Nanobody design against a Salinibacterium acyl carrier protein

The target is acyl carrier protein from Salinibacterium sp., possibly a single domain of it.

Target sequence: MEQSEFIRLIAEILEVDADTVTAESLLDDLDWDSMSNLSFIAELDDTFGITVTSDELANASTVADLFALTTRGGA

Starting nanobody, numbered sequentially along the chain: QVQLQESGGGLVQAGGSLRLSCAASGQTSGFVFIGWFRQAPGKEREFVALITWRSGSTYYADSVQGRFTISRDNAETTVYLQMNSLKPEDTAVYYCAARVRIYSGGGRLTDYWGQGTQVTVSS

Modelled complex:
């Protein structure tokens, strides 16, 4: 998955304009909450076959941190 | 559009079991997940369980892990919550909720909620 495609997914989950989201955006600044986590889990599982853990999500601080999970989930 | 209808709530003694059903009607595709939430009096609504639509993977809140099982009917858009070993603390209104991609709305994600079903667990 391309990073720009991932950023659009994040913006879709948050229901914000993709122009307001960058790889460097802090999740705390985006109002990323537990519903955001659930949507992210479901989309990764259904779209990419990637299972993420609560620990992996808890350790993510930025959009780039979330993106990294899409490239390492199968390892 | 999607409509969600919960059923199966009621009064049960502690240690007992209940099975909730959520029937989805209207649009039958585009689901991201269907899940269950609950709200006890004076508390915030909390996540209970969800099932992802395409793969059928299940996720649970820590407070219900090992006691509740979410499942889906393969033939219908009906989701079940099997609640075992019920405790008075499980007393709440249980809501079915779904996140759905609405194709006639340009592919927007929209959340739908049922009206809720009361579960009361007596000691």
């Amino acid at each position: 998955m391309e990073q720009s495609e991932f950023i659009r997914l994040i913006a879709e989950i948050l229901e914000v304009d993709a122009d307001t989201v960058t790889a460097e955006s802090l999740l705390d600044d985006l109002d990323w909450d537990s519903m955001s986590n659930l949507s992210f889990i479901a989309e990764l599982d259904d779209t990419f076959g990637i299972t993420v853990t609560s620990d992996e999500l808890a350790n993510a601080s930025t959009v780039a941190d979330l993106f990294a999970l899409t490239t390492r989930g199968g390892a | 559009q999607v409509q969600l209808q919960e059923s199966g709530g009621g009064l049960v003694q502690a240690g007992g079991s209940l099975r909730l059903s959520c029937a989805a009607s209207g649009q039958t595709s585009g689901f991201v997940f269907i899940g269950w939430f609950r709200q006890a009096p004076g508390k915030e609504r909390e996540f209970v369980a969800l099932i992802t639509w395409r793969s059928g993977s299940t996720y649970y809140a820590d407070s219900v892990q090992g006691r509740f099982t979410i499942s889906r009917d393969n033939a219908e858009t009906t989701v079940y919550l099997q609640m075992n070993s019920l405790k008075p603390e499980d007393t709440a209104v249980y809501y079915c909720a779904a996140r759905v991609r609405i194709y006639s709305g340009g592919g927007r994600l929209t959340d739908y909620w049922g009206q809720g079903t009361q579960v009361t667990v007596s000691s």

All structures and binding effects here are predictions from modelled interfaces, not measurements.

The first step makes the swaps F33N and T52V, and as a result predicted affinity is lost. In the starting binder, Phe33 of CDR1 lies against the target's Met35, Ser39 and Ala42, while Thr52 of CDR2 touches Ala42 and hydrogen-bonds to Asp46. The variant has no reliable pose, so the loss of the ring and of the hydroxyl are only candidate causes. The starting design remains the incumbent.

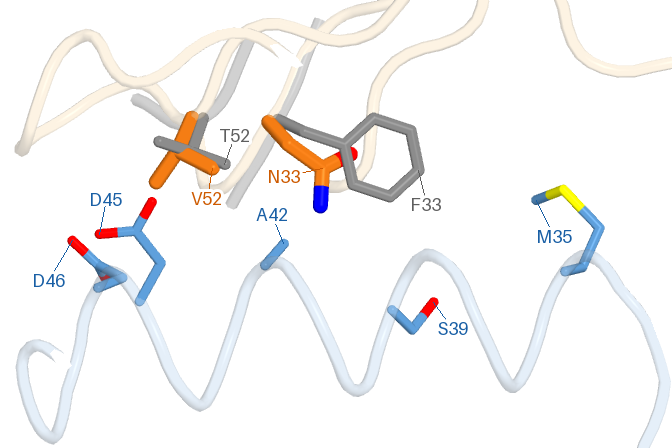
F33N and T52V near target Met35, Ser39, Ala42, Asp45 and Asp46, with old side chains gray, new ones orange and target residues blue. Only one of the repeated predictions is pictured each time, with dashes for its possible hydrogen bonds; the text follows the consensus of the predictions, so the two can differ.

Next come R54K and Y59R in CDR2, which seem binding-neutral in the model. Lys54 keeps the arginine's packing and main-chain bond to target Asp46, but drops its bond to that residue's backbone. Arg59 rests on target Ile41 as the tyrosine did and turns a hydrogen bond with Asp45 into a salt bridge. The added charge brings no evident net benefit, and neither swap is kept.

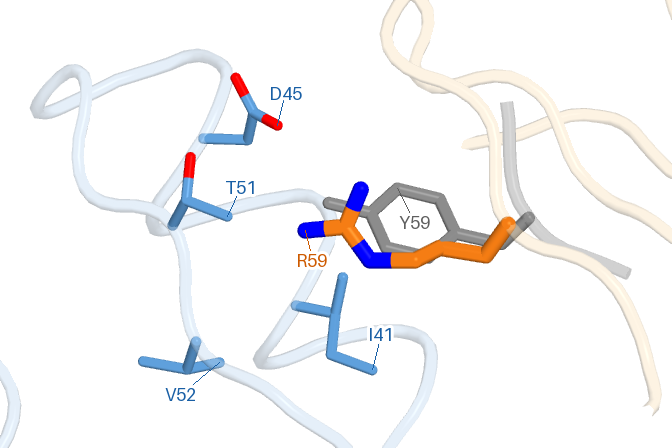
Y59R beside target Ile41, Asp45, Thr51 and Val52.

Together, F33Y and S57D render the binder less sticky in the prediction. The binder's Ser57 had hydrogen-bonded to target Asp45, and an aspartate there would probably be repelled. Tyr33 adds a hydroxyl to the ring that lay on target Met35, Ser39 and Ala42. With no trustworthy pose, neither swap can be singled out, and the incumbent stays.

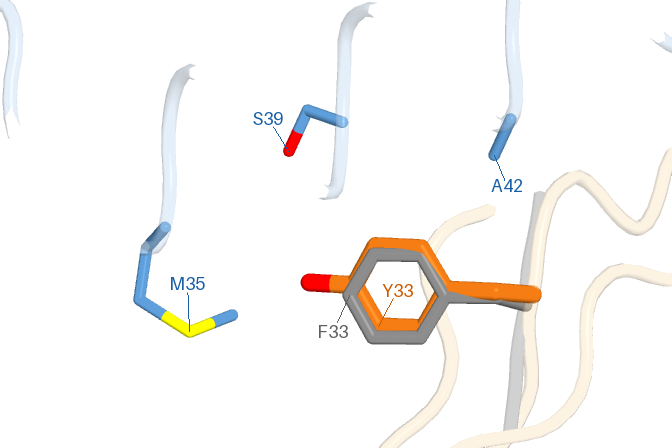
F33Y with target Met35, Ser39 and Ala42.

As a result of T52R and R99Q, computed affinity falls. Arginine is much longer than Thr52, which sat against target Ala42 and Asp46, so crowding may outweigh any attraction to the acid. In CDR3, glutamine replaces an arginine that hydrogen-bonded to target Ser39. The model cannot place this variant with confidence, and it is discarded.

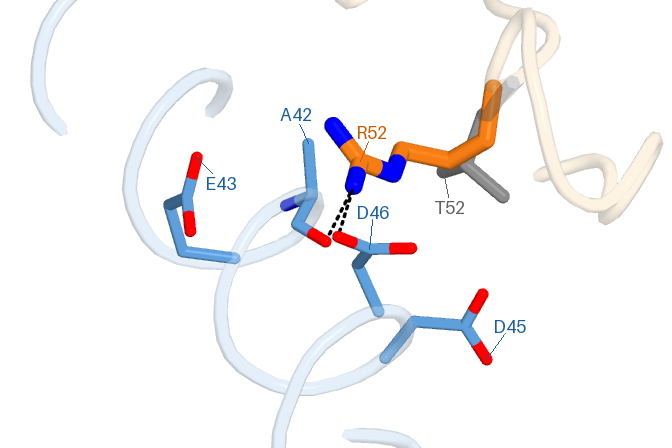
T52R near target Ala42, Glu43, Asp45 and Asp46.

The CDR3 pair R99N and R108Y seems to help modelled binding greatly. Asn99 keeps the hydrogen bond to target Ser39 with a shorter, neutral side chain. Arg108 had no consistent partner, whereas Tyr108 lies across target Glu12, Glu15 and Val16 and bonds to the backbone of Val16. Elsewhere, the binder's Leu109 forms a main-chain bond with Glu12, its Val32 reaches Ala42, and its Trp113 meets Met35. This broader fit may explain the gain, which belongs to the pair. The variant becomes the incumbent.

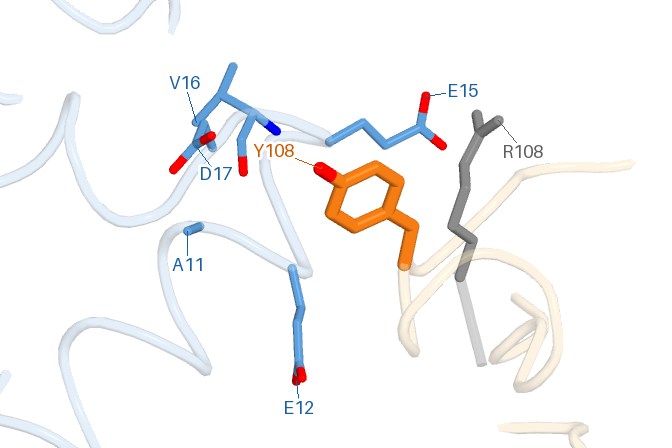
R108Y with target Ala11, Glu12, Glu15, Val16 and Asp17, the old binder superposed on the new pose.

With T52Q and Y108Q, the binder is predicted to be far less sticky. Glutamines replace both the compact threonine against target Ala42 and Asp46 and the ring spread over Glu12, Glu15 and Val16. No dependable pose emerges to show which matters more, though this is another setback involving binder position 52. Both swaps are dropped.

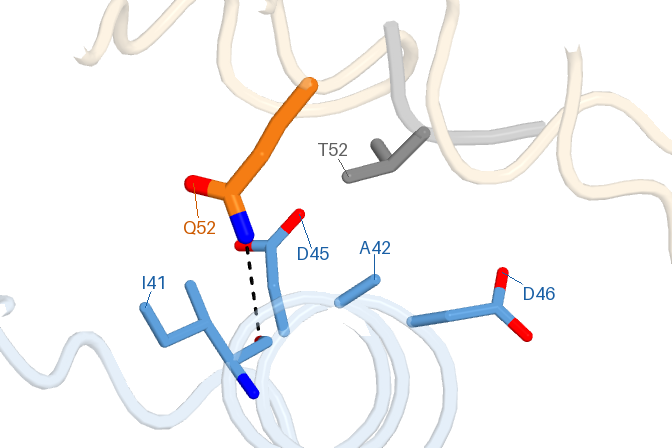
T52Q beside target Ile41, Ala42, Asp45 and Asp46.

As a result of L109I and D111Y in CDR3, predicted affinity is gained. Ile109 repeats the leucine's main-chain bond to target Glu12 and its packing on Glu12 and Ile13. Asp111 only grazed target Met35, but Tyr111 packs against it and hydrogen-bonds to its backbone and to Ser39. Tyrosine plausibly suits a patch that offers both greasy surface and polar partners, although the swaps are not tested apart. The binder's Asn99 also settles against Ser39, and its Thr52 trades a hydrogen bond to Asp46 for packing. This is the new incumbent.

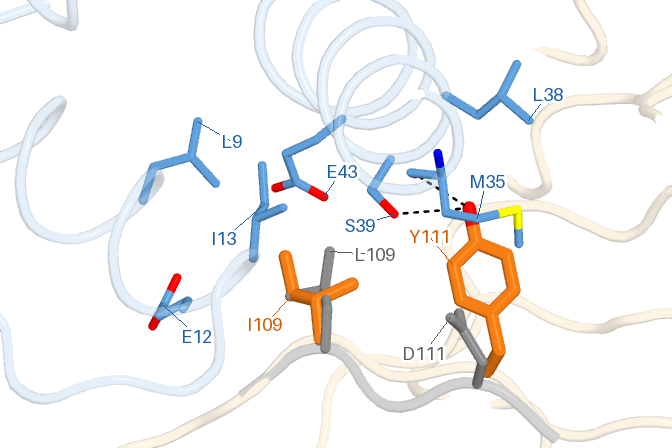
L109I and D111Y among target Leu9, Glu12, Ile13, Met35, Leu38, Ser39 and Glu43.

F33L with Y111L seems to hurt modelled binding badly. Leu33 retains the contacts that Phe33 now makes with target Leu38 and Ala42, but Leu111 merely brushes Met35 and Leu38 and lacks the tyrosine's hydrogen bonds. The binder also shifts, with its Phe47 leaving Leu38 and its Thr52 leaving Ala42. New contacts with target Ile41, Asp45 and Asp46 apparently do not compensate, and the incumbent holds.

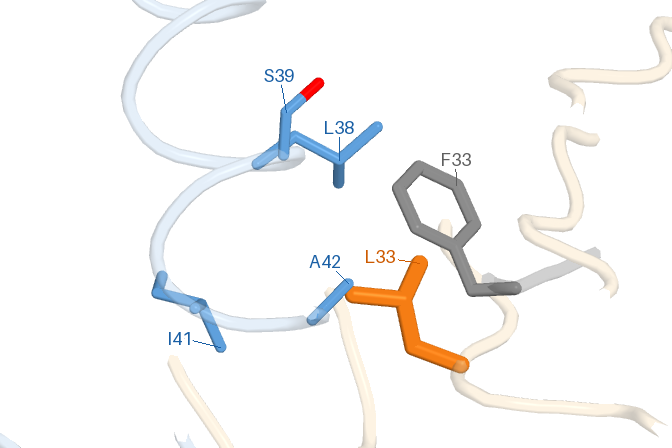
F33L with target Leu38, Ser39, Ile41 and Ala42.

On its own, I109H renders the binder less sticky in the model. His109 keeps the main-chain bond to target Glu12 and the contact with Ile13, and gains a hydrogen bond to Glu43, but no longer packs on Glu12. The binder's Arg101 abandons its salt bridge with Glu12 for target Asp46 and Thr47, and its Thr110 lets go of Glu15. The polar ring appears to unsettle its neighbours, and the swap is not kept.

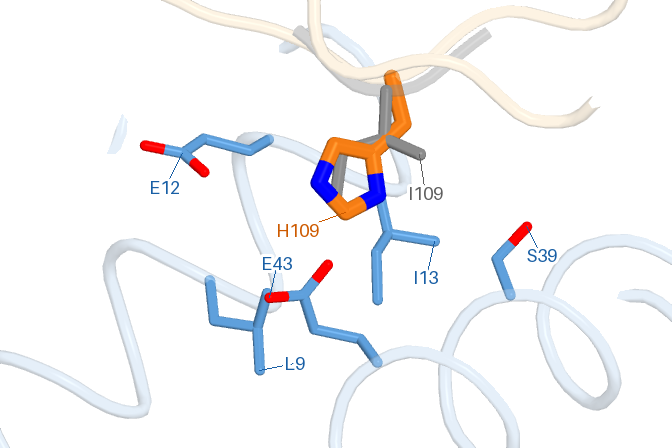
I109H among target Leu9, Glu12, Ile13, Ser39 and Glu43.

As a result of N99R and Y111F, much predicted affinity is lost. The restored Arg99 still engages target Ser39 and adds a bond to the backbone of Ile13. Phe111 stays on target Met35 but, without a hydroxyl, cannot bond to its backbone or to Ser39. That suggests the hydroxyl matters, although the arginine's bulk could also contribute. The incumbent is unchanged.

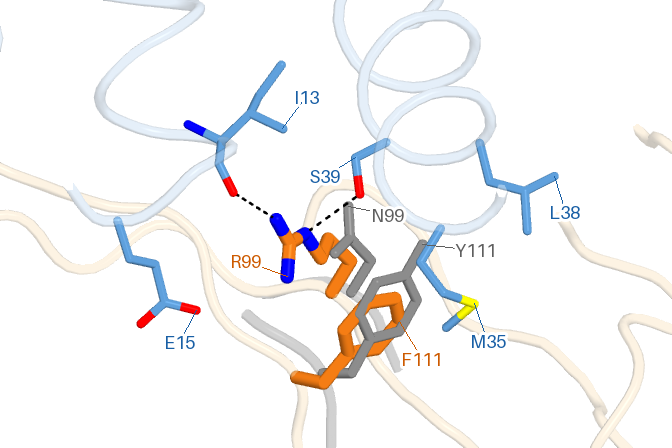
N99R and Y111F with target Ile13, Glu15, Met35, Leu38 and Ser39.

The next step, V32R with N99Y, seems very harmful to computed binding. Val32 of CDR1 rested on target Ala42 and Glu43, and Arg32 forms salt bridges with Glu43 and Asp46. Tyr99 packs on target Ser39 and Ala42 but loses the asparagine's hydrogen bond to Ser39. In CDR2, Thr52 and Arg54 move toward target Asp45, giving up contacts at Ala42 and Asp46. The larger side chains may displace more than their new contacts repay, and both are rejected.

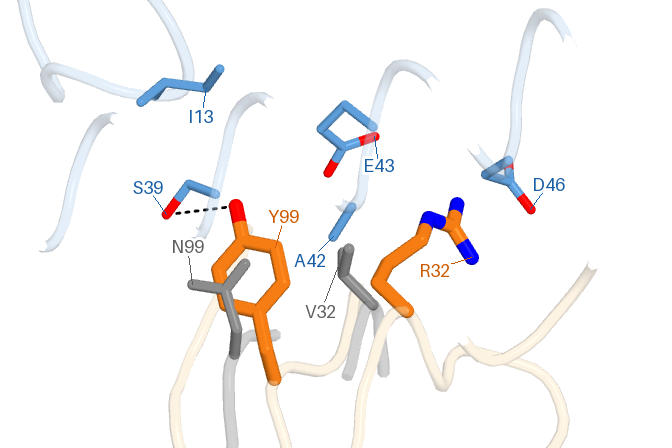
V32R and N99Y near target Ile13, Ser39, Ala42, Glu43 and Asp46.

S55R and I109L leave the binder, as modelled, no more or less sticky. Ser55 in CDR2 hydrogen-bonded to target Asp45. Arg55 bonds to that residue's backbone instead and keeps its own main-chain link to Asp46, without forming a salt bridge. Leu109 retains the main-chain bond to target Glu12 and packing on Ile13, though not on Glu12. Either aliphatic side chain seems workable there, and the incumbent stays.

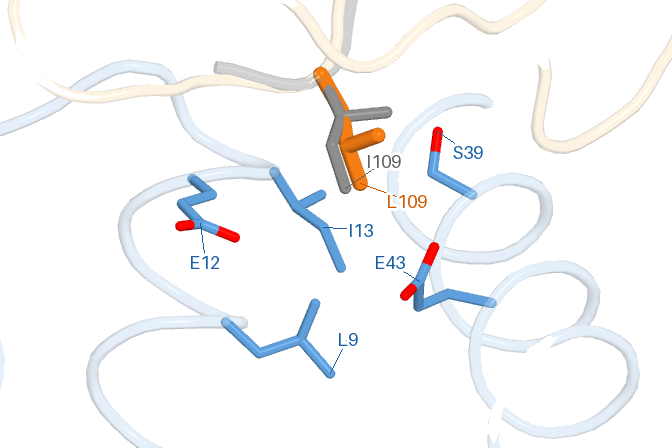
I109L among target Leu9, Glu12, Ile13, Ser39 and Glu43.

As a result of G107S alone, predicted affinity rises. Gly107 in CDR3 hardly reached target Glu12, while Ser107 both packs against it and hydrogen-bonds to it. A small hydroxyl is a natural partner for a carboxylate, and this one appears to fit without disturbing other contacts. The serine is carried forward in the new incumbent.

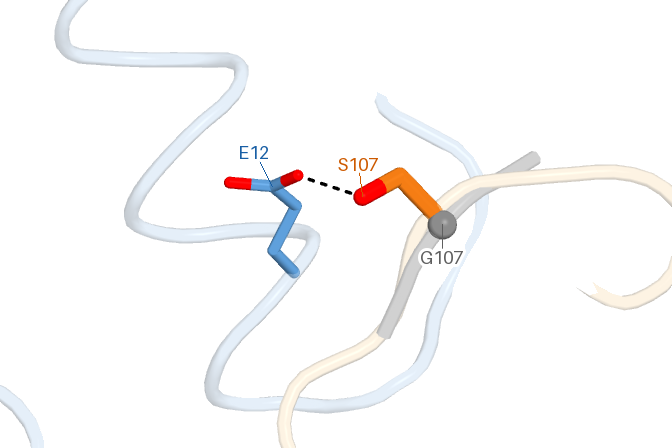
G107S beside target Glu12.

S107T with Y108N seems to hurt binding in the prediction. Thr107 still touches target Glu12 but loses the hydrogen bond, perhaps because its methyl group turns the hydroxyl away. Tyr108 by now packs only on target Glu15, and Asn108 does the same. The missing bond is the visible difference, though the smaller, more polar asparagine may share the cost. Neither swap is retained.

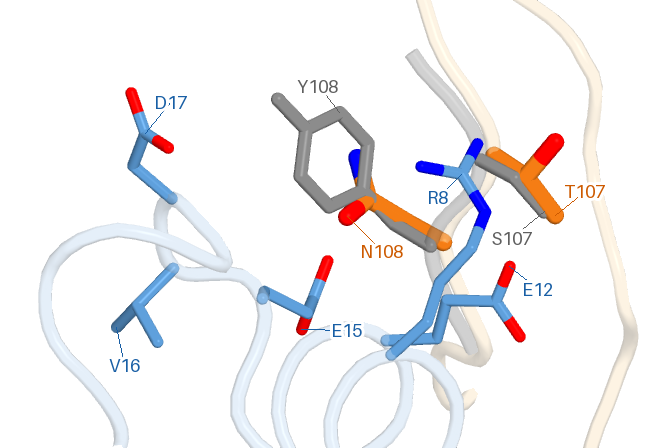
Y108N and S107T with target Arg8, Glu12, Glu15, Val16 and Asp17.

In the model, N99T and Y111V render the binder much less sticky. Thr99 only skims target Met35 and Ser39, and Val111 touches Met35 without the tyrosine's hydrogen bonds. Neither position now bonds to Ser39, probably because threonine falls short and valine has no polar group. Extra packing by the binder's Phe33 on Met35 and Ser39 does not make up the difference, so the incumbent stands.

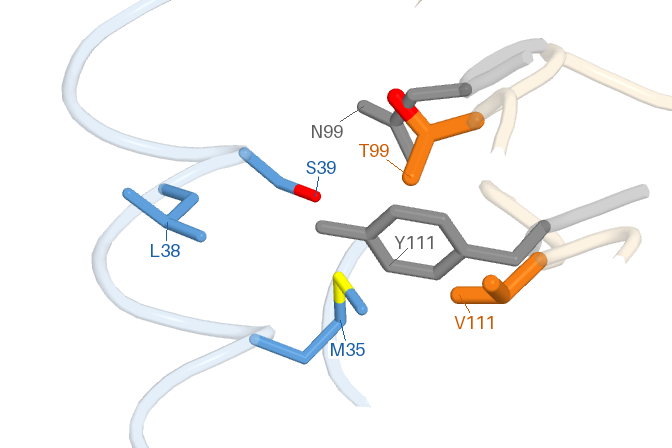
Y111V and N99T near target Met35, Leu38 and Ser39.

As a result of R101K and Y111R, computed affinity drops sharply. Lys101 in CDR3 preserves the arginine's salt bridges with target Glu12 and Glu43. Arg111 lies on target Met35 but bonds to neither its backbone nor Ser39, and the binder's Asn99 stops packing on Ser39. The contacts point toward position 111, where a flexible donor may be a poor substitute for a hydroxyl on a rigid ring, but the swap is not isolated. The pair is dropped.

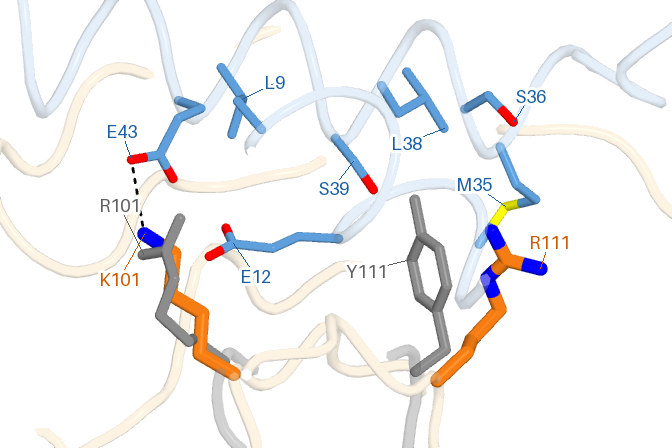
Y111R and R101K among target Leu9, Glu12, Met35, Ser36, Leu38, Ser39 and Glu43.

N99S with I109A seems to weaken modelled binding severely. Ser99 has no stable contact where asparagine held target Ser39. Ala109 loses the packing on target Ile13 and the main-chain bond to Glu12, only grazing Glu12 and Glu15. The binder's Thr110 also releases Glu15, and its Tyr111 the backbone of Met35. Shrinking these side chains appears to loosen CDR3 as a whole, and the incumbent remains.

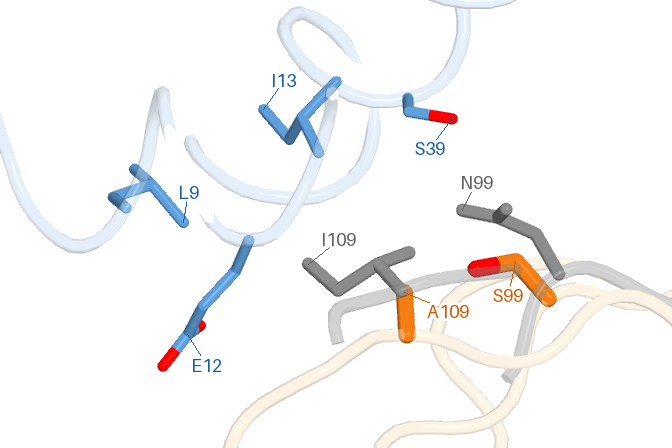
I109A and N99S with target Leu9, Glu12, Ile13 and Ser39.

Y108I makes the binder no more or less sticky in the prediction. Ile108 packs on target Glu15 just as the tyrosine does, so in this incumbent the position seems to need neither a ring nor a hydroxyl. Tyr108 is kept.

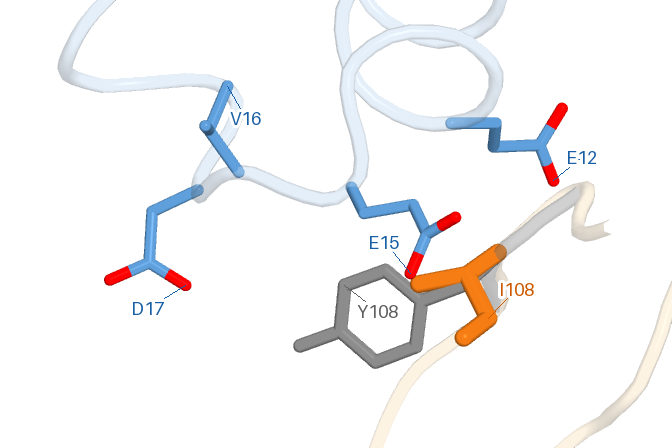
Y108I beside target Glu12, Glu15, Val16 and Asp17.

The best design overall carries R99N, G107S, R108Y, L109I and D111Y, all in CDR3. It is predicted to bind far better than the starting nanobody, with a confidently modelled interface.

Final sequence: QVQLQESGGGLVQAGGSLRLSCAASGQTSGFVFIGWFRQAPGKEREFVALITWRSGSTYYADSVQGRFTISRDNAETTVYLQMNSLKPEDTAVYYCAANVRIYSGGSYITYYWGQGTQVTVSS

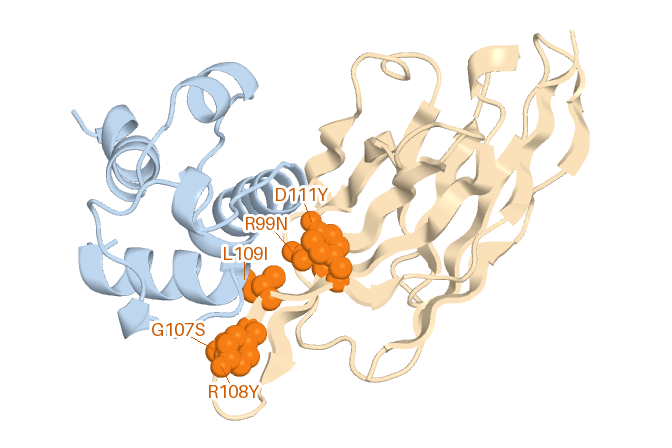
The whole final complex, with the target pale blue, the binder pale orange and the side chains that differ from the start as orange spheres.

The predictions favor a binder that covers the target's helical Met35, Leu38, Ile41 and Ala42 with nonpolar side chains while satisfying the polar groups around them. The binder's Val32, Phe33, Phe37, Phe47, Leu50, Tyr59 and Trp113 supply that cover. Near target Met35 and Ser39, the favored pair is tyrosine at binder position 111, which packs and hydrogen-bonds at once, and asparagine at 99, a compact partner for Ser39. Every variant that replaces either fares much worse, though always with another swap present.

Around target Glu12 and Ile13, the models favor serine at binder position 107, a positive charge at 101 bridging Glu12 and Glu43, and isoleucine or leucine at 109, whose main chain bonds to Glu12. Position 108 accepts tyrosine or isoleucine against target Glu15, which the binder's Thr110 also holds. At target Asp45 and Asp46, the original CDR2 arrangement of Thr52, Arg54, Ser55, Ser57 and Tyr59 is never improved upon.

The predictions argue against histidine at binder position 109 and, on the evidence of paired swaps only, against alanine there, threonine at 107, an acid at 57, and replacing Phe33 or Thr52. They also give no support to adding arginines simply because the target is acidic. The modelled gains come with neutral side chains that fit the surface closely and reach its hydrogen-bonding groups.